# Mutating a nanobody against 4-hydroxy-4-methyl-2-oxoglutarate aldolase

The target, 4-hydroxy-4-methyl-2-oxoglutarate aldolase: MDDFSTCDLCDAHKDAGDGGEFRVLPPVFTSYGGRVRFAGPASTVKCHEDNSLVKAALDEPGRGRVLVVDGGGSRRRALVGGNLAAAAARNGWAGLVVDGAVRDLAELAACDVGIRALAAMPMPTVKRNEGQRDLPVQVQGVRVAPGEWVVADEDGIVVMPARP

The starting nanobody (both chains are numbered sequentially): QVQLVETGGGLVQPGGSLRLSCTASGFRLKWWRAYWVRQAPGKGLEWLSEIEPDDDKTSYADSVKGRFTISRDNAKNTLYLQMNSLQPDDTAVYFCAKESSYAPFGSGVMTLWGQGTQVTVSS

Predicted complex (target, then binder):
Amino acid sequence: MDDFSTCDLCDAHKDAGDGGEFRVLPPVFTSYGGRVRFAGPASTVKCHEDNSLVKAALDEPGRGRVLVVDGGGSRRRALVGGNLAAAAARNGWAGLVVDGAVRDLAELAACDVGIRALAAMPMPTVKRNEGQRDLPVQVQGVRVAPGEWVVADEDGIVVMPARP
Amino acid sequence: QVQLVETGGGLVQPGGSLRLSCTASGFRLKWWRAYWVRQAPGKGLEWLSEIEPDDDKTSYADSVKGRFTISRDNAKNTLYLQMNSLQPDDTAVYFCAKESSYAPFGSGVMTLWGQGTQVTVSS
């Protein structure tokens, strides 16, 4: 259903320079979900080794959104596992972009949802109900505000202020 | 598509007031730190004021503190600068700007700028 290409989007925006609002995420994310290609408006979570708010978000109707999780790049404990991936798919999320780690890779790959993350890590996080939702976050040096559009495919991940 | 456009400049007598507007298109102003900056004839850029995203916390250069007020109307996607007690050395092109999408939070790096609006203070 999504007829997009990150390469085509980059071609269309290559003259915007560093001051433009078209952003390309650094090429450090690996695809773990059953859906390689996804796009949608961002919903944001900021957390540190605590997936309470990730769970709270994914338990809501996704409505085709992409959850952008600013985990500070921590690979120490997984923020998303099989249960949360299944919830994301069941609830209609288009995908997740996780600045952190994931686990249960076989289960993630079986879920019809996009999942990008930095690494696999079998140790789970705790739930202390800490963090922030629905504020601008920063993932790998790139800011993402709520409602901005995230587009991911085989070639990478881009972020822009509005639907392409 | 993505732009900032300043309006409200003009000629004013010393002691007078002006209100500048900066309307944002193609993105939501509320999520970003925004700035007013000016450039007097033959001079470099001078930071004047900034407003934080979400909470209206404001900061001012000493040269304008008490005379200028930055504000934001998120429903109109517009930034304002109320300028009171204007003097001839306030004559400048006034720009609004938005913080960088790539720089660290709070770094002060400005990347999207308007075209500017001229303010002239003279008798």

All structures and binding effects here are computed rather than measured, and may be mistaken.

## Phenylalanine in place of Glu99, leucine in place of Ala103

Incorporating these two mutations into the nanobody's CDR3 loop is predicted to reduce affinity. In the starting design, Glu99 forms a salt bridge with the target's Arg143, while Ala103 only grazes the target's Gln138 and Arg143.

The candidate cannot be placed reliably on the target. Losing the charge pair is a plausible cause, but the two mutations cannot be judged separately. The starting design remains the running best.

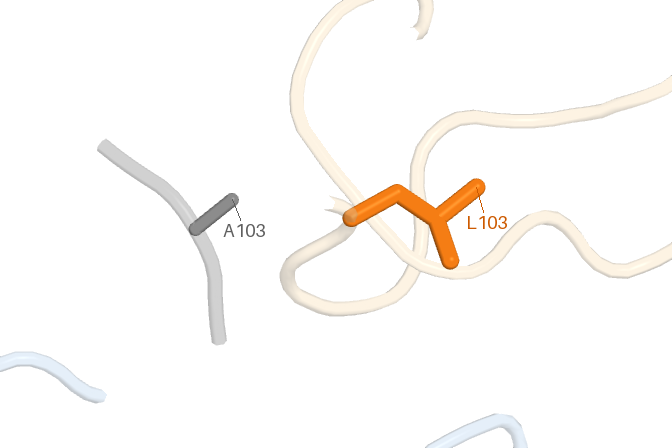
Leucine in place of Ala103, laid onto the earlier pose, with the old side chain gray and the new one orange; target residues, blue in close-ups, are too distant to appear here. These views use one predicted model apiece and draw its polar contacts as dashes; the text follows the consensus of the predictions, so the two can differ.

## Tyrosine in place of Arg28

Tyrosine at this CDR1 position vs. the running best: weaker predicted binding. Arg28 has no consistent contact with the target, and the candidate's binding geometry is uncertain, so the contacts do not explain the loss. Arginine stays.

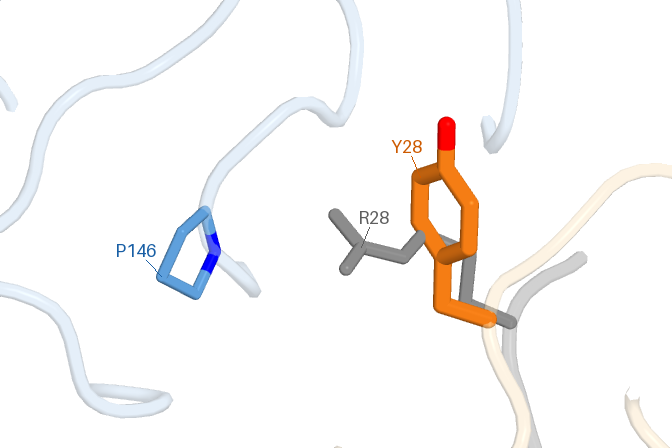
Tyrosine in place of Arg28, shown with the target's Pro146.

## Histidine in place of Ala103

In the variant with histidine at position 103, predicted recognition of the target is poorer than in the running best. Alanine sits just within reach of the target's Gln138 and Arg143, and the candidate yields no dependable pose. A bulky ring may not fit where a methyl group does, so alanine is kept.

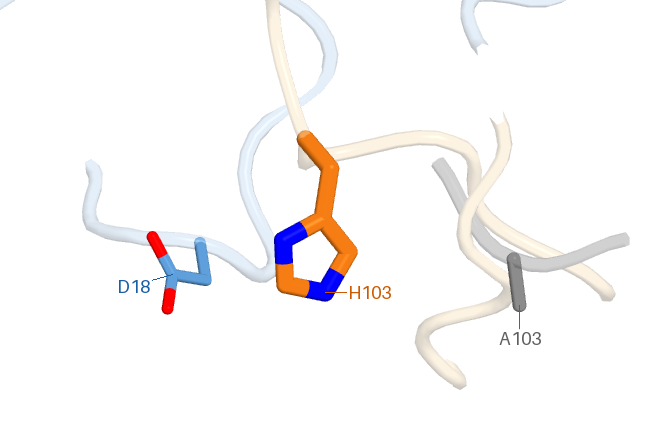
Histidine in place of Ala103, laid onto the earlier pose, with the target's Asp18.

## Proline in place of Ser101

Relative to the running best, proline at this CDR3 position greatly strengthens the modelled association with the target. Serine hydrogen-bonds to the target's Glu21, rests against its Arg23 and shares a backbone-to-backbone hydrogen bond with its Arg143. Proline keeps the last two interactions and packs against Glu21 instead.

Nearby, Tyr102 loses a hydrogen bond to the backbone of the target's Val24, and Phe105 loses contact with the target's Gln138. Proline restricts backbone motion, so it may outweigh these losses by holding CDR3 in a shape suited to binding. This candidate becomes the running best.

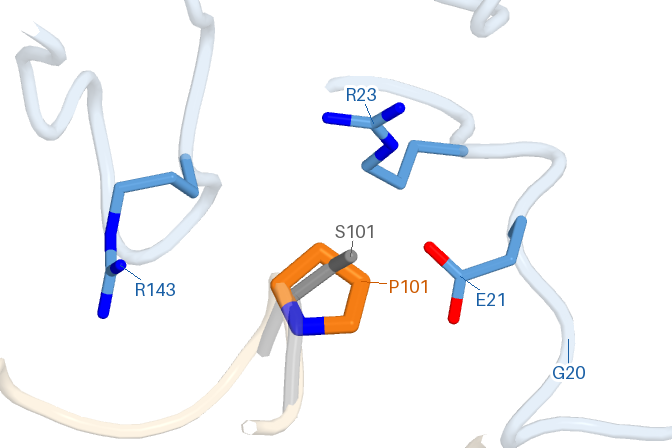
Proline in place of Ser101, with the target's Gly20, Glu21, Arg23 and Arg143.

## Tyrosine in place of Phe105

Incorporating tyrosine at position 105 of CDR3 is expected to leave affinity about the same. Phenylalanine lies against the target's Pro136, Val137 and Arg143, whereas the more polar tyrosine keeps only Arg143. Meanwhile, Tyr102 regains its hydrogen bond to the target's Val24, which may offset the lost packing. The mutation is not carried forward.

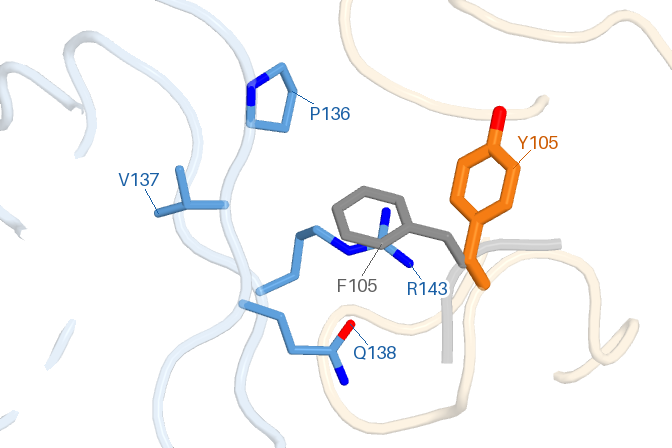
Tyrosine in place of Phe105, with the target's Pro136, Val137, Gln138 and Arg143.

## Valine in place of Trp31

Valine at this CDR1 position vs. the running best: far weaker computed binding. Tryptophan spreads its rings over a nonpolar patch formed by the target's Leu135, Pro136, Ala145 and Pro146. With valine, no convincing arrangement of the complex emerges. Valine is hydrophobic too, but probably too short to cover that surface, and Trp31 stays.

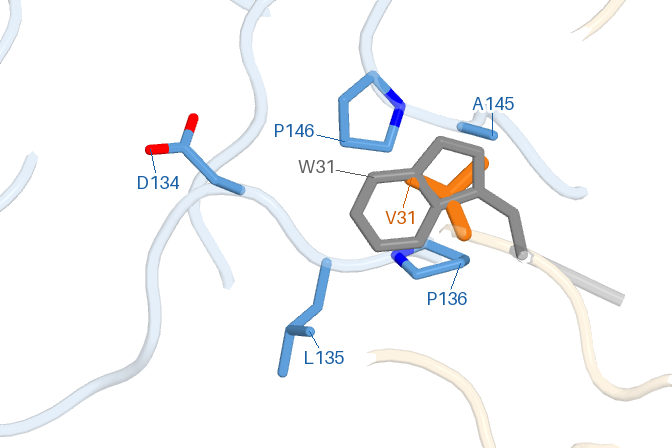
Valine in place of Trp31, with the target's Asp134, Leu135, Pro136, Ala145 and Pro146.

## Tyrosine in place of Leu112

With tyrosine at position 112 of CDR3, recognition of the target is predicted to be poorer than in the running best. Leucine brushes the target's Glu21, while tyrosine finds no lasting partner. Neighbouring Thr111 also loses its hydrogen bond to that glutamate, although Phe105 regains the target's Gln138. The larger ring may disturb this end of the loop, and leucine is retained.

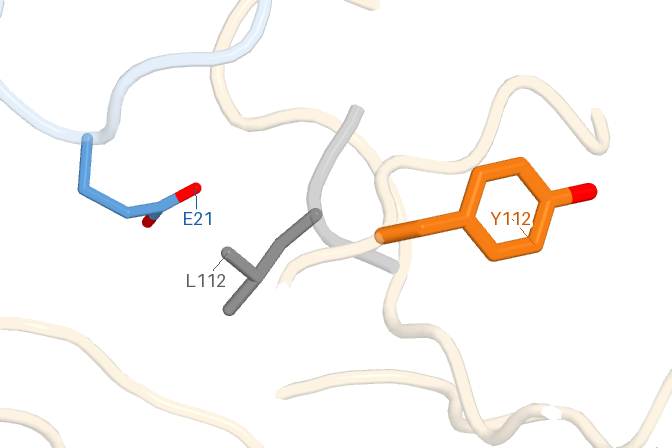
Tyrosine in place of Leu112, with the target's Glu21.

## Serine in place of both Arg33 and Thr111

Relative to the running best, the two serines strengthen the predicted association. At position 33 in CDR1, neither arginine nor serine engages the target steadily. At position 111 in CDR3, serine preserves threonine's hydrogen bond to the target's Glu21 but no longer presses on its Gly19.

Removing a methyl group might ease the fit against this target loop, though the gain could come from either mutation. Both are carried forward.

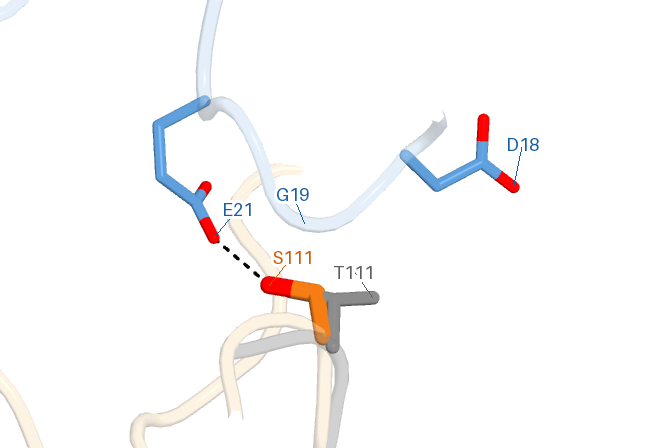
Serine in place of Thr111, with the target's Asp18, Gly19 and Glu21.

## Glutamate in place of Leu112

Incorporating glutamate at position 112 is predicted to reduce affinity sharply. Leucine only skims the target's Gly19 and Glu21, but glutamate lies against Glu21, bringing two negative charges together. Repulsion from this acidic loop is a likely cause. Phe105 also loses the target's Val137, while Tyr102 gains a hydrogen bond to the backbone of its Val24. The running best is unchanged.

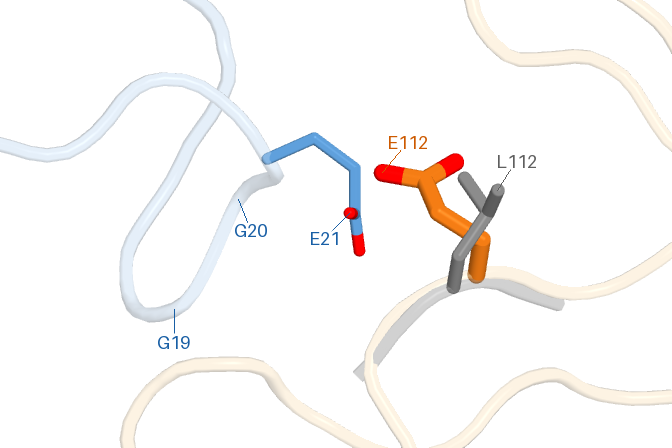
Glutamate in place of Leu112, with the target's Gly19, Gly20 and Glu21.

## Tryptophan in place of Glu99

Tryptophan at position 99 vs. the running best: much weaker in the prediction. Glutamate pairs with the target's positively charged Arg143, and a large neutral ring cannot form that salt bridge. The candidate's position on the target is unresolved, so lost charge, added bulk or both could be responsible. Glu99 stays.

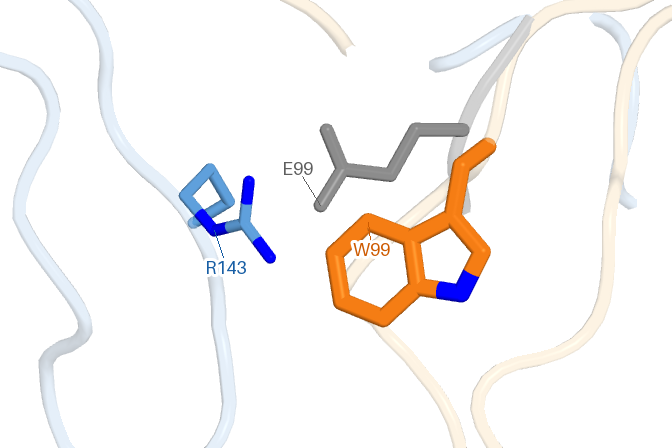
Tryptophan in place of Glu99, laid onto the earlier pose, with the target's Arg143.

## Serine in place of Ala103

In the variant with serine at position 103, modelled recognition is about equal to that of the running best. Both residues make backbone hydrogen bonds with the target's Gln138 and Arg143, and the added hydroxyl brings no new contact. Taken with the histidine result, this suggests that a small side chain is what suits the position. Alanine remains.

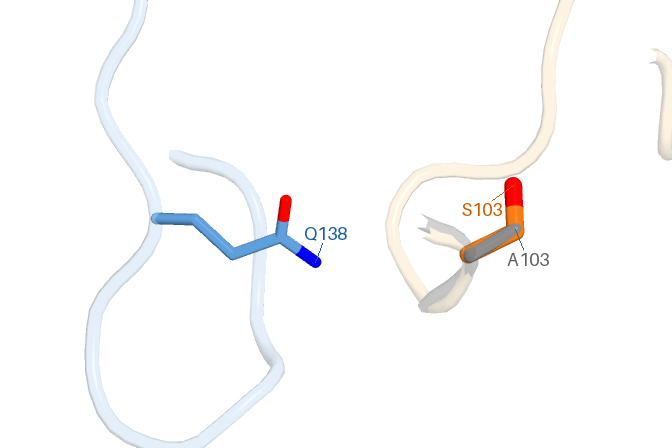
Serine in place of Ala103, with the target's Gln138.

## Glycine in place of Ser111

Relative to the running best, glycine at position 111 strengthens the computed association. It gives up serine's hydrogen bond to the target's Glu21 and makes only glancing contact with its Gly19. Elsewhere, Leu112 now packs against the target's Asp18, and Tyr102 loses a hydrogen bond to the backbone of the target's Phe22.

Glycine's small size and flexibility may let CDR3 settle more comfortably against the target, even at the cost of hydrogen bonds. This candidate becomes the running best.

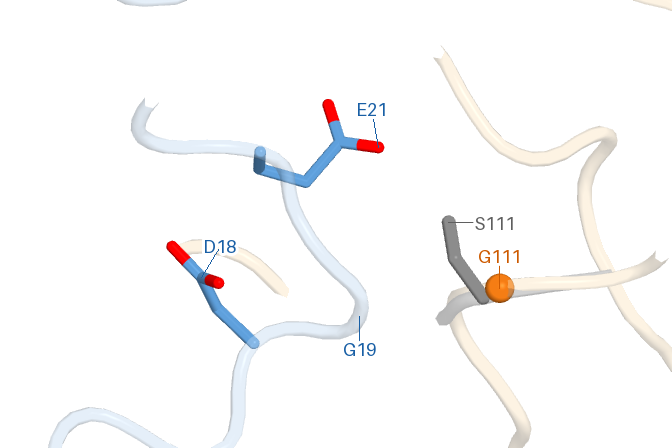
Glycine in place of Ser111, with the target's Asp18, Gly19 and Glu21.

## Arginine in place of Lys98

Incorporating arginine at position 98 of CDR3 is expected to reduce affinity. Lysine both packs against the target's Glu21 and forms a salt bridge with it, while arginine keeps only the bridge. Pro101 also loses contact with that glutamate, Leu112 leaves the target's Asp18, and the nanobody's Val2 replaces its Phe27 against the target's Pro161.

Since the charge is conserved, arginine's broader tip probably upsets the local fit. Lysine is kept.

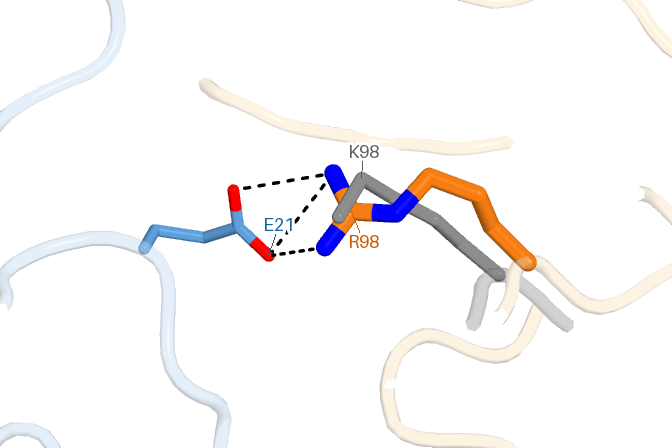
Arginine in place of Lys98, with the target's Glu21.

## Glutamine in place of Glu99, asparagine in place of Pro101

This pair vs. the running best: far weaker predicted binding. Glutamine removes the charge that pairs with the target's Arg143, and asparagine removes the rigid ring lying against its Gly20, Glu21 and Arg23. No trustworthy pose results. Either mutation could be costly, but their shares cannot be separated, and neither is kept.

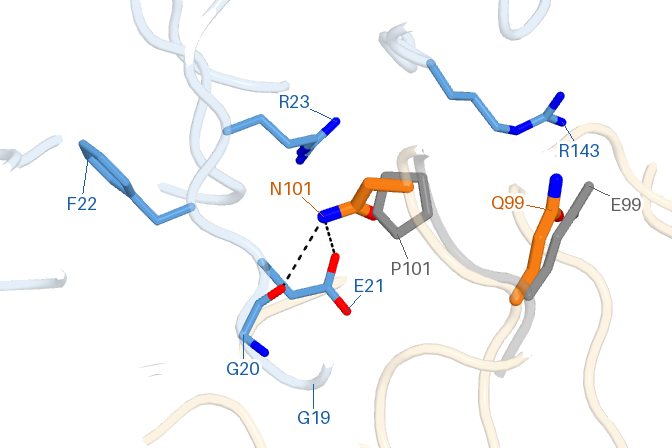
Glutamine in place of Glu99 and asparagine in place of Pro101, with the target's Gly19 through Arg23 and Arg143.

## Aspartate in place of Gly26, histidine in place of Phe105

In this double variant, predicted recognition is much poorer than in the running best. Gly26 in CDR1 grazes the target's Pro161, and aspartate adds only a faint touch on its Ala162. Phe105 spans the target's Pro136, Val137, Gln138 and Arg143, while histidine keeps only Arg143.

Other CDR3 contacts go too: Glu99 loses its salt bridge, Pro101 its packing against the target's Gly20, and Ala103 its hydrogen bond to the target's Gln138. Tyrosine at position 105 sheds similar packing without clear cost, so this wider disruption may matter more. Neither mutation can be blamed alone, and both are dropped.

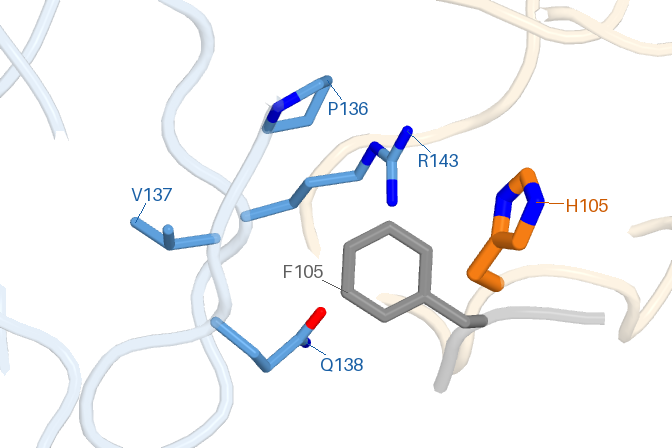
Histidine in place of Phe105, with the target's Pro136, Val137, Gln138 and Arg143.

## The overall best design

The best candidate carries serine in place of Arg33, proline in place of Ser101 and glycine in place of Thr111. It is predicted to bind far better than the starting design, with a confidently modelled interface.

Its sequence: QVQLVETGGGLVQPGGSLRLSCTASGFRLKWWSAYWVRQAPGKGLEWLSEIEPDDDKTSYADSVKGRFTISRDNAKNTLYLQMNSLQPDDTAVYFCAKESPYAPFGSGVMGLWGQGTQVTVSS

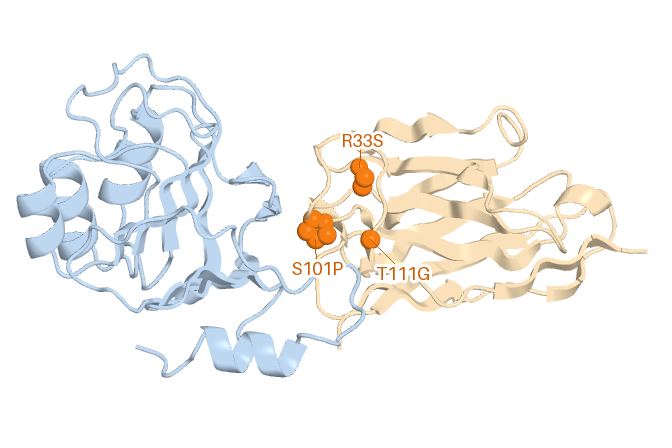
The final complex, with the target pale blue, the nanobody pale orange and the side chains that differ from the start as orange spheres.

## What this target wants from a binder

The predictions favor an interface built around two charge pairs: Lys98 with the target's Glu21, and Glu99 with the target's Arg143. Aromatic side chains supply much of the packing. Trp31 covers the nonpolar patch around the target's Leu135 and Pro146, and either phenylalanine or tyrosine serves at position 105. Trp32 meets the target's Arg143 and Tyr102 its Arg23 and Val142, though neither is tested by mutation.

Within CDR3, the predictions favor rigid proline at 101, a small residue at 103, glycine at 111 and leucine at 112. They disfavor shrinking Trp31, trading Glu99 for an aromatic residue, adding bulk at 103 or 112, and placing a negative charge beside the target's Glu21. Shape appears to count alongside charge there, since even arginine in place of Lys98 is predicted to weaken binding.